The starting design was an 81-residue minibinder that laid a β-sheet against its target, a DUF2750 domain-containing protein from Enterobacterales. All structures and binding effects described here were computed, and none was measured.

Target sequence: MNKVAVIQKVFGESMGATLVGYSTAEIFFDQWEPWNDLPIRLVFDNGQIIAVAWSKFDDLWLSNDLSLPFDIYDSQVRWVENAIDDINQLLGGVILSVSLGQDYLEVEEQKILLDTRLIIETDRGVMDIFDALDENGYAYLPTRPQNLTQCVP

Starting binder: MKKTFFTVRLRGRERIVADYTDENGRRLTAYLFYEDGRYVLKIVEIFPDGLAIGIRPRLTEEEAQRAIDEFLREKRAYRAQ

Modelled complex:
């Protein structure tokens, strides 16, 4: 199933829902630090929980099923709620659209334009969940970016 | 000959990556990068229904080289079985 179809399947019932929270992982290395290798878990007021992760290099993992085997070699991991200050202003936002965005991936000396951003537009701004190679990246955008492939609605 | 490592850049971030797939579709990816004066090696194993992630943080250059050598040795042994 291509990325558009998976987004439509997973986010279709959350259109018009309110984002009420999310959780991300932290890992312990002498102190607890953010650890964005694991999915973000988005929580909506309609009872849906949607897990989102990017991997290698434009592969979008997107699921309502949170039961994944995670084997964290010799490390302590915890889930924390609402820990990313930059995107917390989106809490309480009503979901208006979900789209794919692009970035240039450079492999050795070649640039390749790939769908590597999940763009969630709300009435409070935009959540940009993007591929940061070995982990997820997260950003708040005040307005919807251009040149997107809208998937829902 | 399959290339072992290649450099990837995305959104201003750079990683050295090794990717292996065996005849049975088992996939292993190693990410190596330099951060805050130390090396980090992440090894990701992809299953049909999940992920396993190992991290070796805050490595010296010598430690990173040993970890890479161990990863390559394990990959060869796995493929031989």
């Amino acid at each position: 199933m291509n990325k558009v179809a998976v987004i439509q399947k997973v986010f279709g019932e959350s259109m018009g829902a309110t984002l009420v929270g999310y959780s991300t992982a932290e890992i312990f290395f002498d102190q607890w630090e953010p650890w964005n290798d694991l999915p973000i878990r988005l929580v909506f007021d309609n009872g849906q929980i949607i897990a989102v992760a990017w991997s290698k290099f434009d592969d979008l993992w997107l699921s309502n099923d949170l039961s994944l085997p995670f084997d964290i070699y010799d490390s302590q991991v915890r889930w924390v709620e609402n820990a990313i200050d930059d995107i917390n202003q989106l809490l309480g936002g009503v979901i208006l659209s979900v789209s794919l965005g692009q970035d240039y991936l450079e492999v050795e000396e070649q640039k390749i334009l790939l769908d590597t951003r999940l763009i969630i537009e709300t009435d409070r701004g935009v959540m940009d969940i993007f591929d940061a190679l070995d982990e997820n990246g997260y950003a708040y955008l005040p307005t919807r970016p251009q040149n997107l492939t809208q998937c829902v609605p | 000959m399959k290339k072992t490592f290649f450099t990837v850049r995305l959104r201003g971030r750079e990683r050295i990556v090794a990717d292996y797939t065996d005849e049975n579709g088992r996939r292993l990816t190693a990410y190596l990068f330099y951060e805050d004066g130390r090396y980090v090696l992440k090894i990701v194993e992809i299953f049909p229904d999940g992920l396993a992630i190992g991290i070796r943080p805050r490595l010296t250059e010598e430690e990173a080289q040993r970890a890479i050598d161990e990863f390559l040795r394990e990959k060869r042994a796995y493929r031989a079985q």

The binder's first strand paired with the target's backbone at Glu106 and Glu108, while its Phe6, Val8 and Leu10 covered a hydrophobic patch including target Phe57, Leu105 and Leu133. Binder Arg11, Arg13, Arg15 and Lys42 met acidic target residues, among them Asp103, Asp134 and Glu135. At the sheet's other edge, the fifth strand and following loop reached target Phe29 and Trp35. Each candidate carried one substitution and was compared with the parent sequence, meaning the best design up to that point.

Per the model, Arg9Val probably lowered affinity by a large margin. In the binder's first strand, Arg9 had paired with target Glu106 through the backbone, lain against it and formed a salt bridge. Valine suits a strand but has neither that reach nor that charge, which may have mattered. The candidate could not be placed reliably, so its contacts offered no explanation.

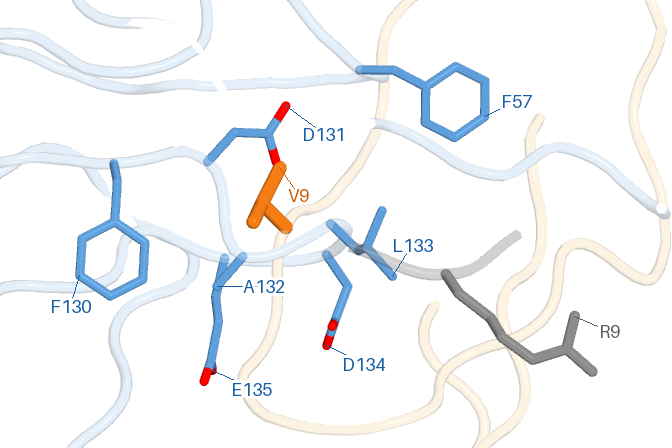
Arg9Val laid onto the earlier design's pose near target Phe57 and Phe130 through Glu135, with the old side chain gray, the new one orange and target residues blue. These views use one predicted model apiece and draw its polar contacts as dashes; only those that persist from model to model count as bonds in the text.

When Leu51Met was applied to the binder, predicted binding stayed about flat. Leu51, in the fifth strand, had a backbone hydrogen bond with target Pro69, whereas methionine rested against target Phe70. Either nonpolar side chain seemed acceptable, and the parent sequence stayed.

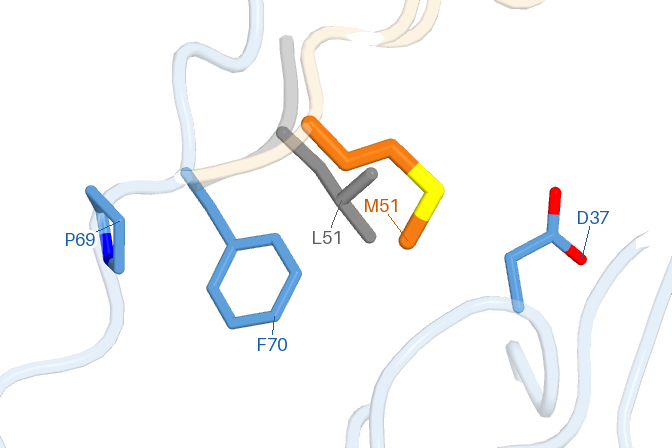
Leu51Met with target Asp37, Pro69 and Phe70.

The binder with Val17Tyr was a weaker predicted hit than the parent sequence. Tyrosine kept this second-strand position's contact with target Phe57 and added a hydrogen bond to target Asp134. However, binder Arg15 lost its salt bridge to that aspartate and paired with target Glu135 instead. The larger ring may have crowded a site that was already well served.

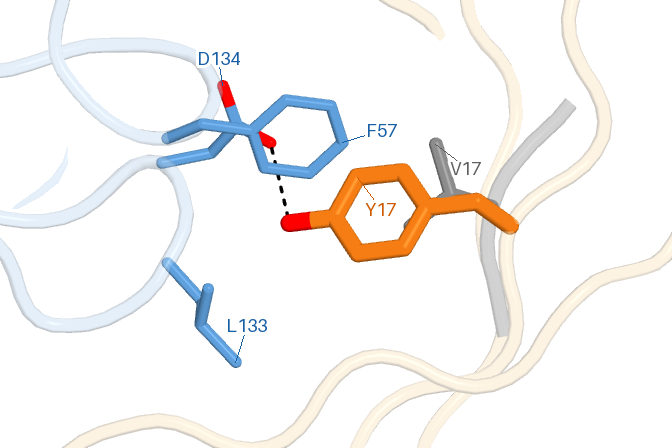
Val17Tyr with target Phe57, Leu133 and Asp134.

Pro57Tyr was a predicted gain for binding and became the parent sequence. The proline, in the loop after the binder's fifth strand, had rested against target Phe29, while tyrosine found no lasting partner. New contacts appeared elsewhere: binder Leu51 with target Pro39, the backbone of binder Gly54 with target Asp37, and binder Thr29 with target Lys56. Any benefit was therefore probably indirect, perhaps a resettling of the loop and strand.

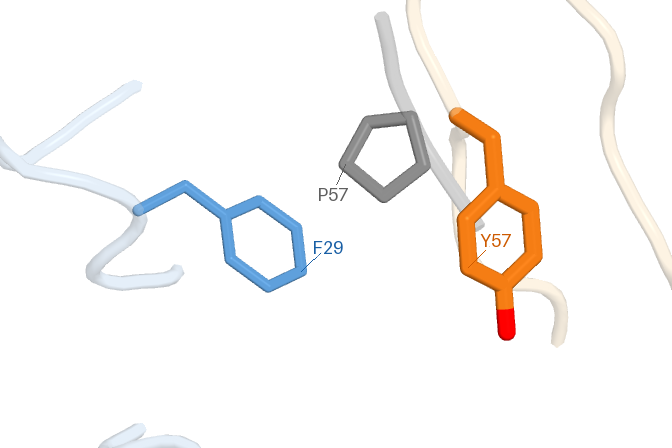
Pro57Tyr with target Phe29.

Given Arg56Pro, modelled binding rose, and this substitution was carried forward too. In the parent sequence, this loop arginine had formed salt bridges with target Asp134 and Glu135. Proline instead nestled against target Ile27, Phe29 and Trp35. A compact, nonpolar ring that also restrains the backbone plausibly suited this aromatic surface well enough to outweigh the lost charge pairs.

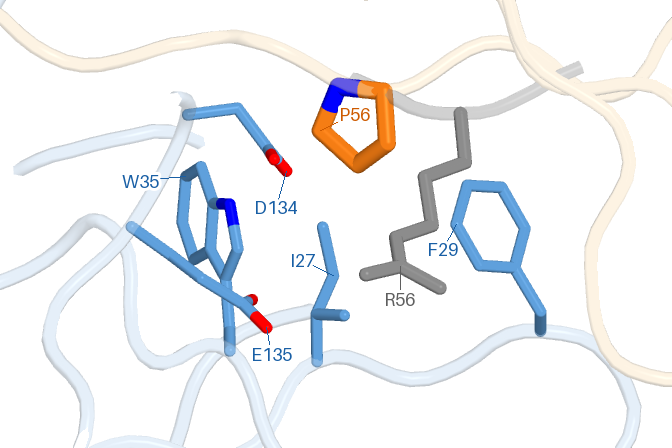
Arg56Pro with target Ile27, Phe29, Trp35, Asp134 and Glu135.

Consider Tyr57Pro, which restored the original residue. Relative to the parent sequence, predicted affinity was raised, so the new parent had prolines at both 56 and 57. Tyrosine had no steady partner and proline only grazed target Phe29, but binder Asp49 gained a hydrogen bond to target Trp61, and binder Arg79 a salt bridge to target Glu108. The preference at 57 evidently depended on its neighbour: tyrosine won beside arginine, proline beside proline. Consecutive prolines may have held the loop in a useful shape.

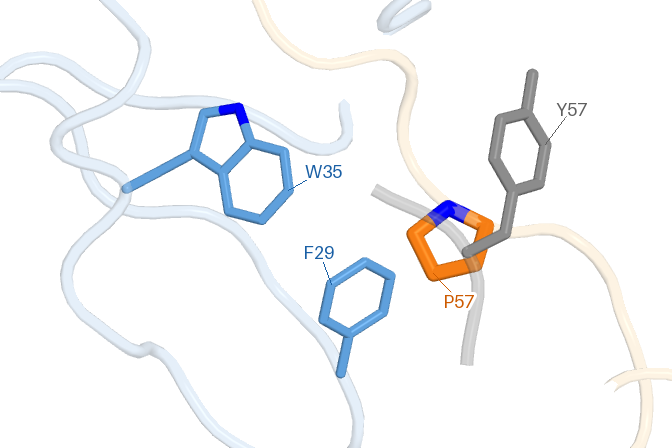
Tyr57Pro with target Phe29 and Trp35.

The model indicated that Val8Asn probably cut affinity sharply. Val8, in the first strand, had sat against target Phe57 and Leu133. Asparagine touched target Leu105 instead, and binder Tyr31 also lost its hold on Leu133. A polar amide is costly to bury and less suited to a strand than valine, which likely made it a poor match for this greasy patch.

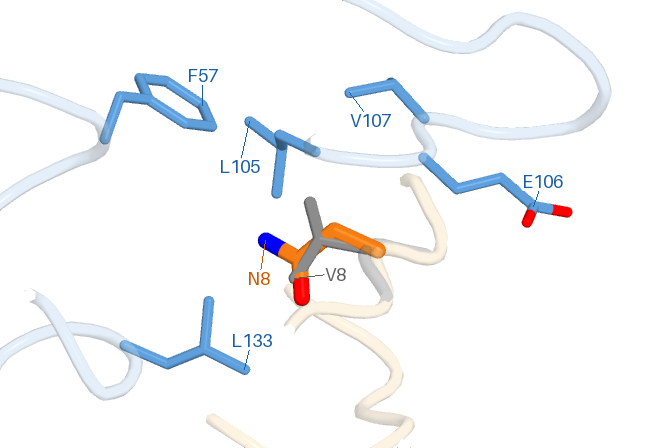
Val8Asn with target Phe57, Leu105, Glu106, Val107 and Leu133.

With Asp49Gln applied, binding was predicted to go down. Asp49, in the loop before the fifth strand, had hydrogen-bonded to target Trp61. Glutamine reached Trp61 through a backbone hydrogen bond and also bonded to target Asp65, but binder Arg11 lost target Asp128 and binder Tyr31 lost target Leu133. The longer side chain may have gained its local bond at the expense of the wider fit.

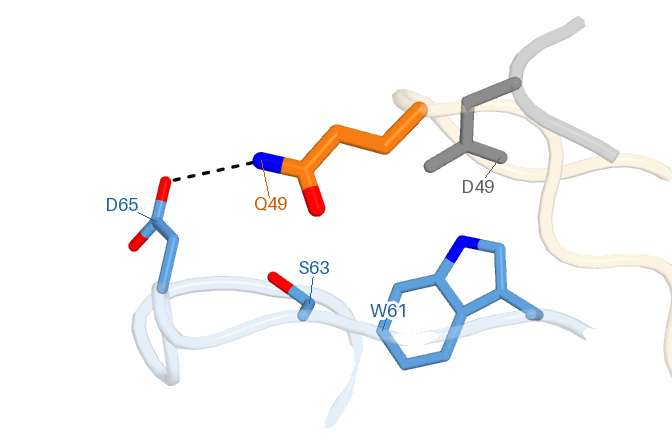
Asp49Gln with target Trp61, Ser63 and Asp65.

The binder carrying Pro56Lys was a much weaker hit than the parent sequence in the model. Pro56 had been tucked among target Ile27, Phe29, Ile72 and Tyr73, and lysine kept no stable contact. Binder Asp49, Leu51 and Ile53 lost their respective contacts with target Trp61, Pro39 and Leu38 as well. Like the earlier arginine, a long, flexible, charged residue seemed unable to anchor this edge as proline did.

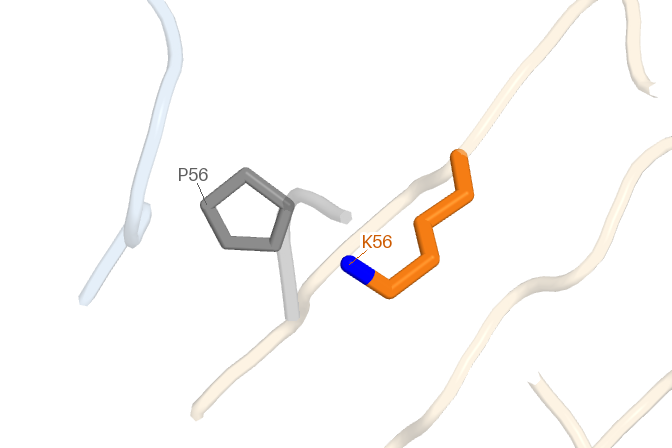
Pro56Lys, with the old binder laid onto the new pose and no target residue close enough to be drawn.

Pro57Lys was a large predicted loss for binding. Proline had only brushed target Phe29 and lysine had no regular partner, so direct contacts explained little. Farther off, salt bridges disappeared between binder Arg11, Arg15 and Asp19 and target Asp128, Asp134 and Lys56, respectively. As with tyrosine, the effect probably ran through loop shape, with proline preferred once Pro56 was present.

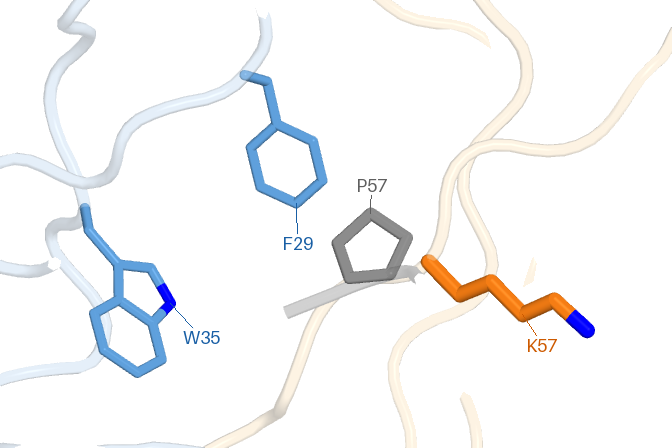
Pro57Lys with target Phe29 and Trp35.

Computed binding dropped with Asp19Asn. Asp19, in the second strand, had formed a salt bridge with target Lys56. Asparagine held no steady contact, and binder Thr29 lost its hydrogen bond to the same lysine. Since the two side chains are nearly the same size, the negative charge was probably what counted.

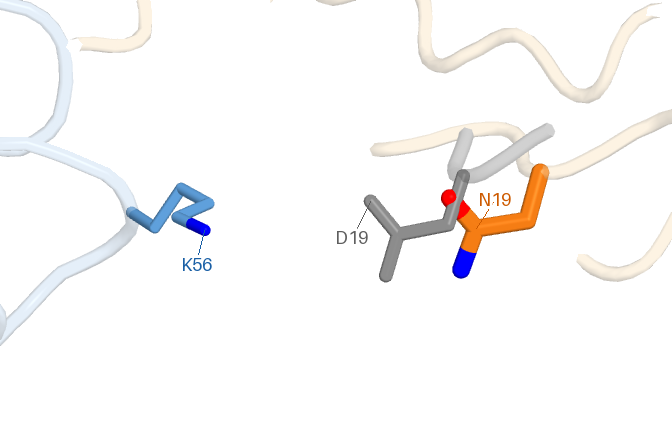
Asp19Asn with target Lys56.

Take Tyr31Gln. Against the parent sequence, predicted affinity was lowered. From the third strand, Tyr31 had lain against target Leu133 and Asp134 and hydrogen-bonded to the Leu133 backbone. Glutamine offered only a hydrogen bond to Asp134, while binder Arg15 lost its salt bridge there. A slim polar side chain apparently could not replace the ring's broad surface.

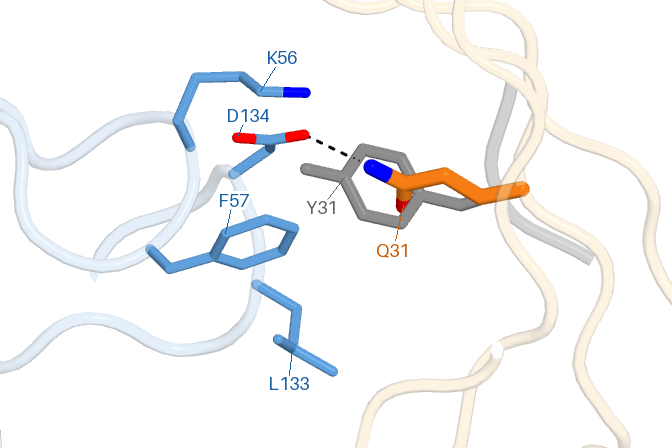
Tyr31Gln with target Lys56, Phe57, Leu133 and Asp134.

According to the model, Arg15Phe probably reduced affinity greatly. Arg15, in the second strand, had both leaned on target Leu133 and paired with target Asp134. Phenylalanine kept only the Leu133 contact, and binder Val8 and Leu10 lost some of their packing. Arginine likely fitted because it combines a nonpolar stem for the leucine with a charged tip for the aspartate.

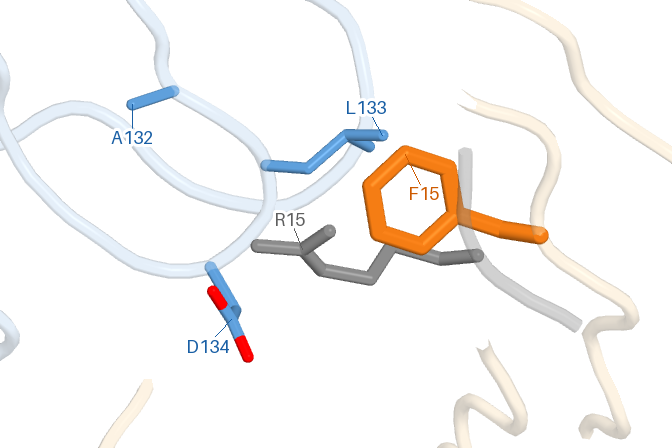
Arg15Phe with target Ala132, Leu133 and Asp134.

When Phe33Leu was introduced, predicted binding stayed roughly flat. Phe33, in the third strand, had only skimmed target Asp134, and leucine made no persistent contact. The ring seemed to offer the interface little, and the parent sequence was kept.

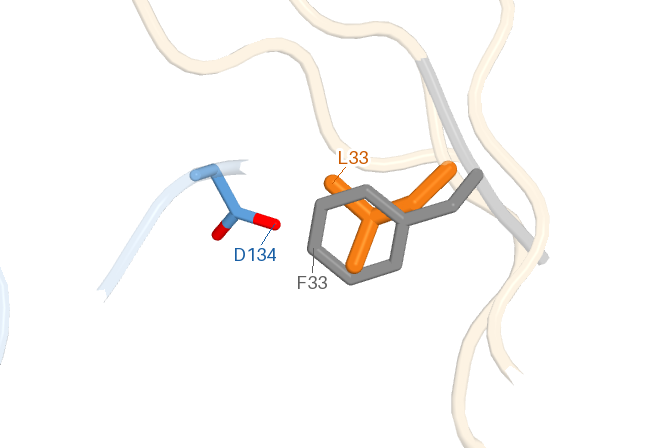
Phe33Leu with target Asp134.

The binder with Ile53Leu was a predicted hit comparable to the parent sequence. In the fifth strand, isoleucine had touched target Leu38, Ile72 and Tyr73, whereas leucine touched Leu38 and Pro69. This nonpolar surface appeared to accept either isomer, and isoleucine stayed.

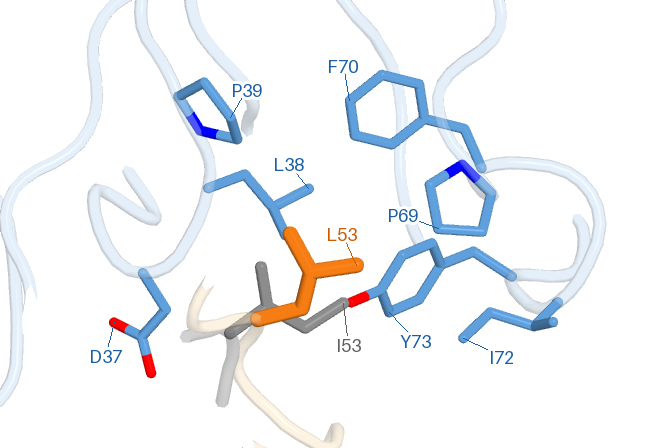
Ile53Leu with target Asp37, Leu38, Pro39, Pro69, Phe70, Ile72 and Tyr73.

Ile46Leu was binding-neutral in the model. Ile46, in the fourth strand, had rested against target Lys56, and leucine did not maintain that contact. This suggested that the packing mattered less than the lysine's charge pairing with binder Asp19. The substitution was not kept.

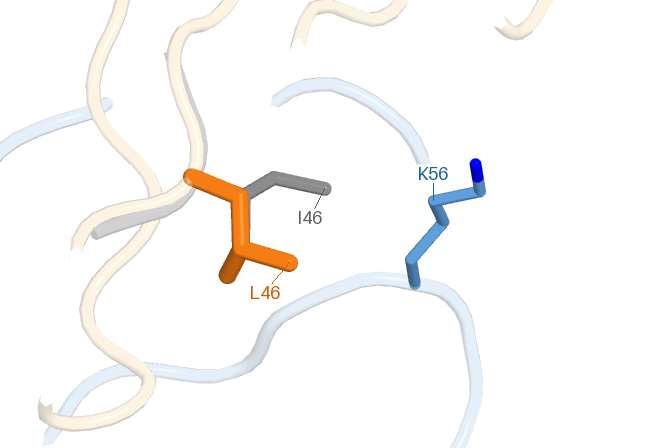
Ile46Leu with target Lys56.

Given Phe33Ile, predicted binding stayed level. Isoleucine grazed target Asp134 much as phenylalanine had, so a β-branched side chain seemed to do no better or worse at this fringe position. The parent sequence was unchanged.

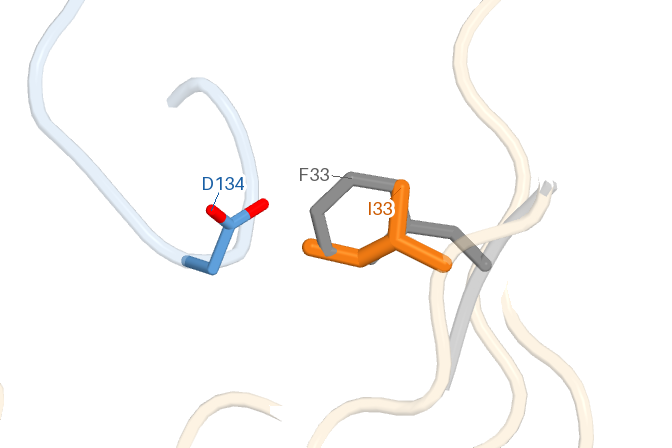
Phe33Ile with target Asp134.

Consider Phe33His. Computed affinity was neither clearly raised nor lowered relative to the parent sequence. Histidine can donate a hydrogen bond, but it formed no steady contact with target Asp134, which phenylalanine had lightly touched. Aromatic, aliphatic and polar residues had now all fared alike here, and Phe33 stayed.

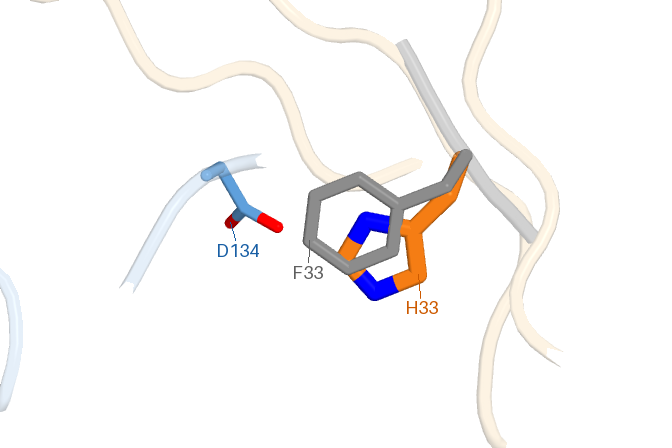
Phe33His with target Asp134.

Per the model, Tyr31Phe probably left affinity about the same. Phenylalanine gave up the hydrogen bond to the backbone of target Leu133 but still lay against Leu133 and Asp134. Read alongside the glutamine result, this suggested that the ring mattered and the hydroxyl was dispensable. Tyrosine was retained.

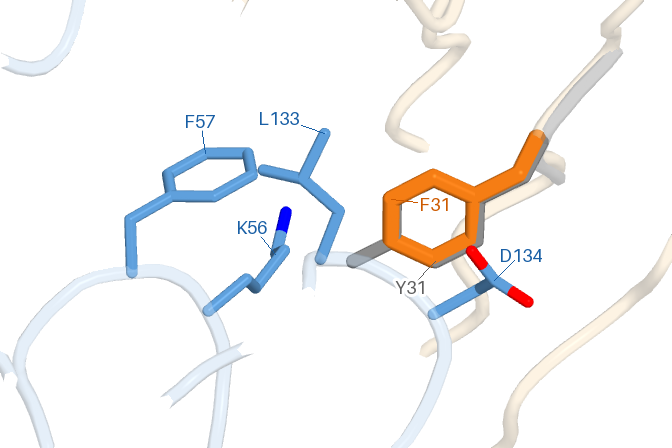
Tyr31Phe with target Lys56, Phe57, Leu133 and Asp134.

The best design overall was the one reached with Tyr57Pro: MKKTFFTVRLRGRERIVADYTDENGRRLTAYLFYEDGRYVLKIVEIFPDGLAIGIPPRLTEEEAQRAIDEFLREKRAYRAQ

Because position 57 had returned to proline, it differed from the start only by Arg56Pro. Its predicted binding was far better, and its interface was modelled with confidence.

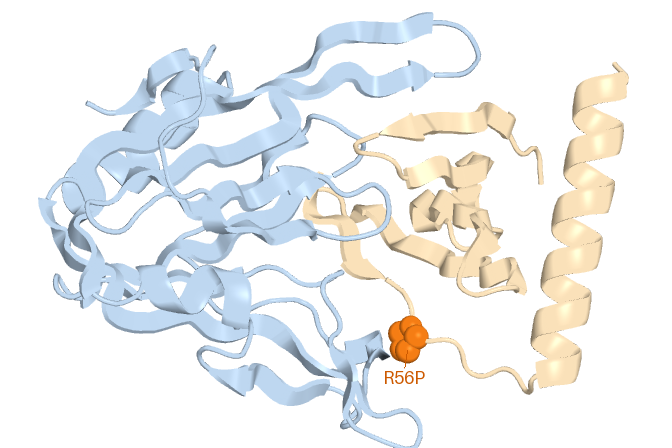
The whole final complex, with the target pale blue, the binder pale orange and the side chain that differs from the start as orange spheres.

For this target, the predictions favored a first strand paired with target Glu106 and Glu108, with arginine over valine at binder position 9, although its salt bridge was absent from the final model. They favored a small hydrophobic residue at binder 8 against target Phe57 and Leu133, an aromatic ring at 31 against Leu133 and Asp134, arginine at 15 for Asp134, and a negative charge at 19 for target Lys56. At the other edge, they favored proline at binder 56 among target Ile27, Phe29, Ile72 and Tyr73, another proline at 57, and aspartate at 49 for target Trp61. Binder Phe6, Leu10, Arg11, Arg13 and Lys42 also contacted the target but were never varied.

Binder position 33 tolerated every residue tried, and 46, 51 and 53 accepted conservative nonpolar swaps. The predictions argued against a polar residue at 8, a bulky ring at 17, lysine at 56 or 57, and removing the charge at 15 or 19. They also gave no reason to chase a new hydrogen bond where it disturbed established packing or salt bridges.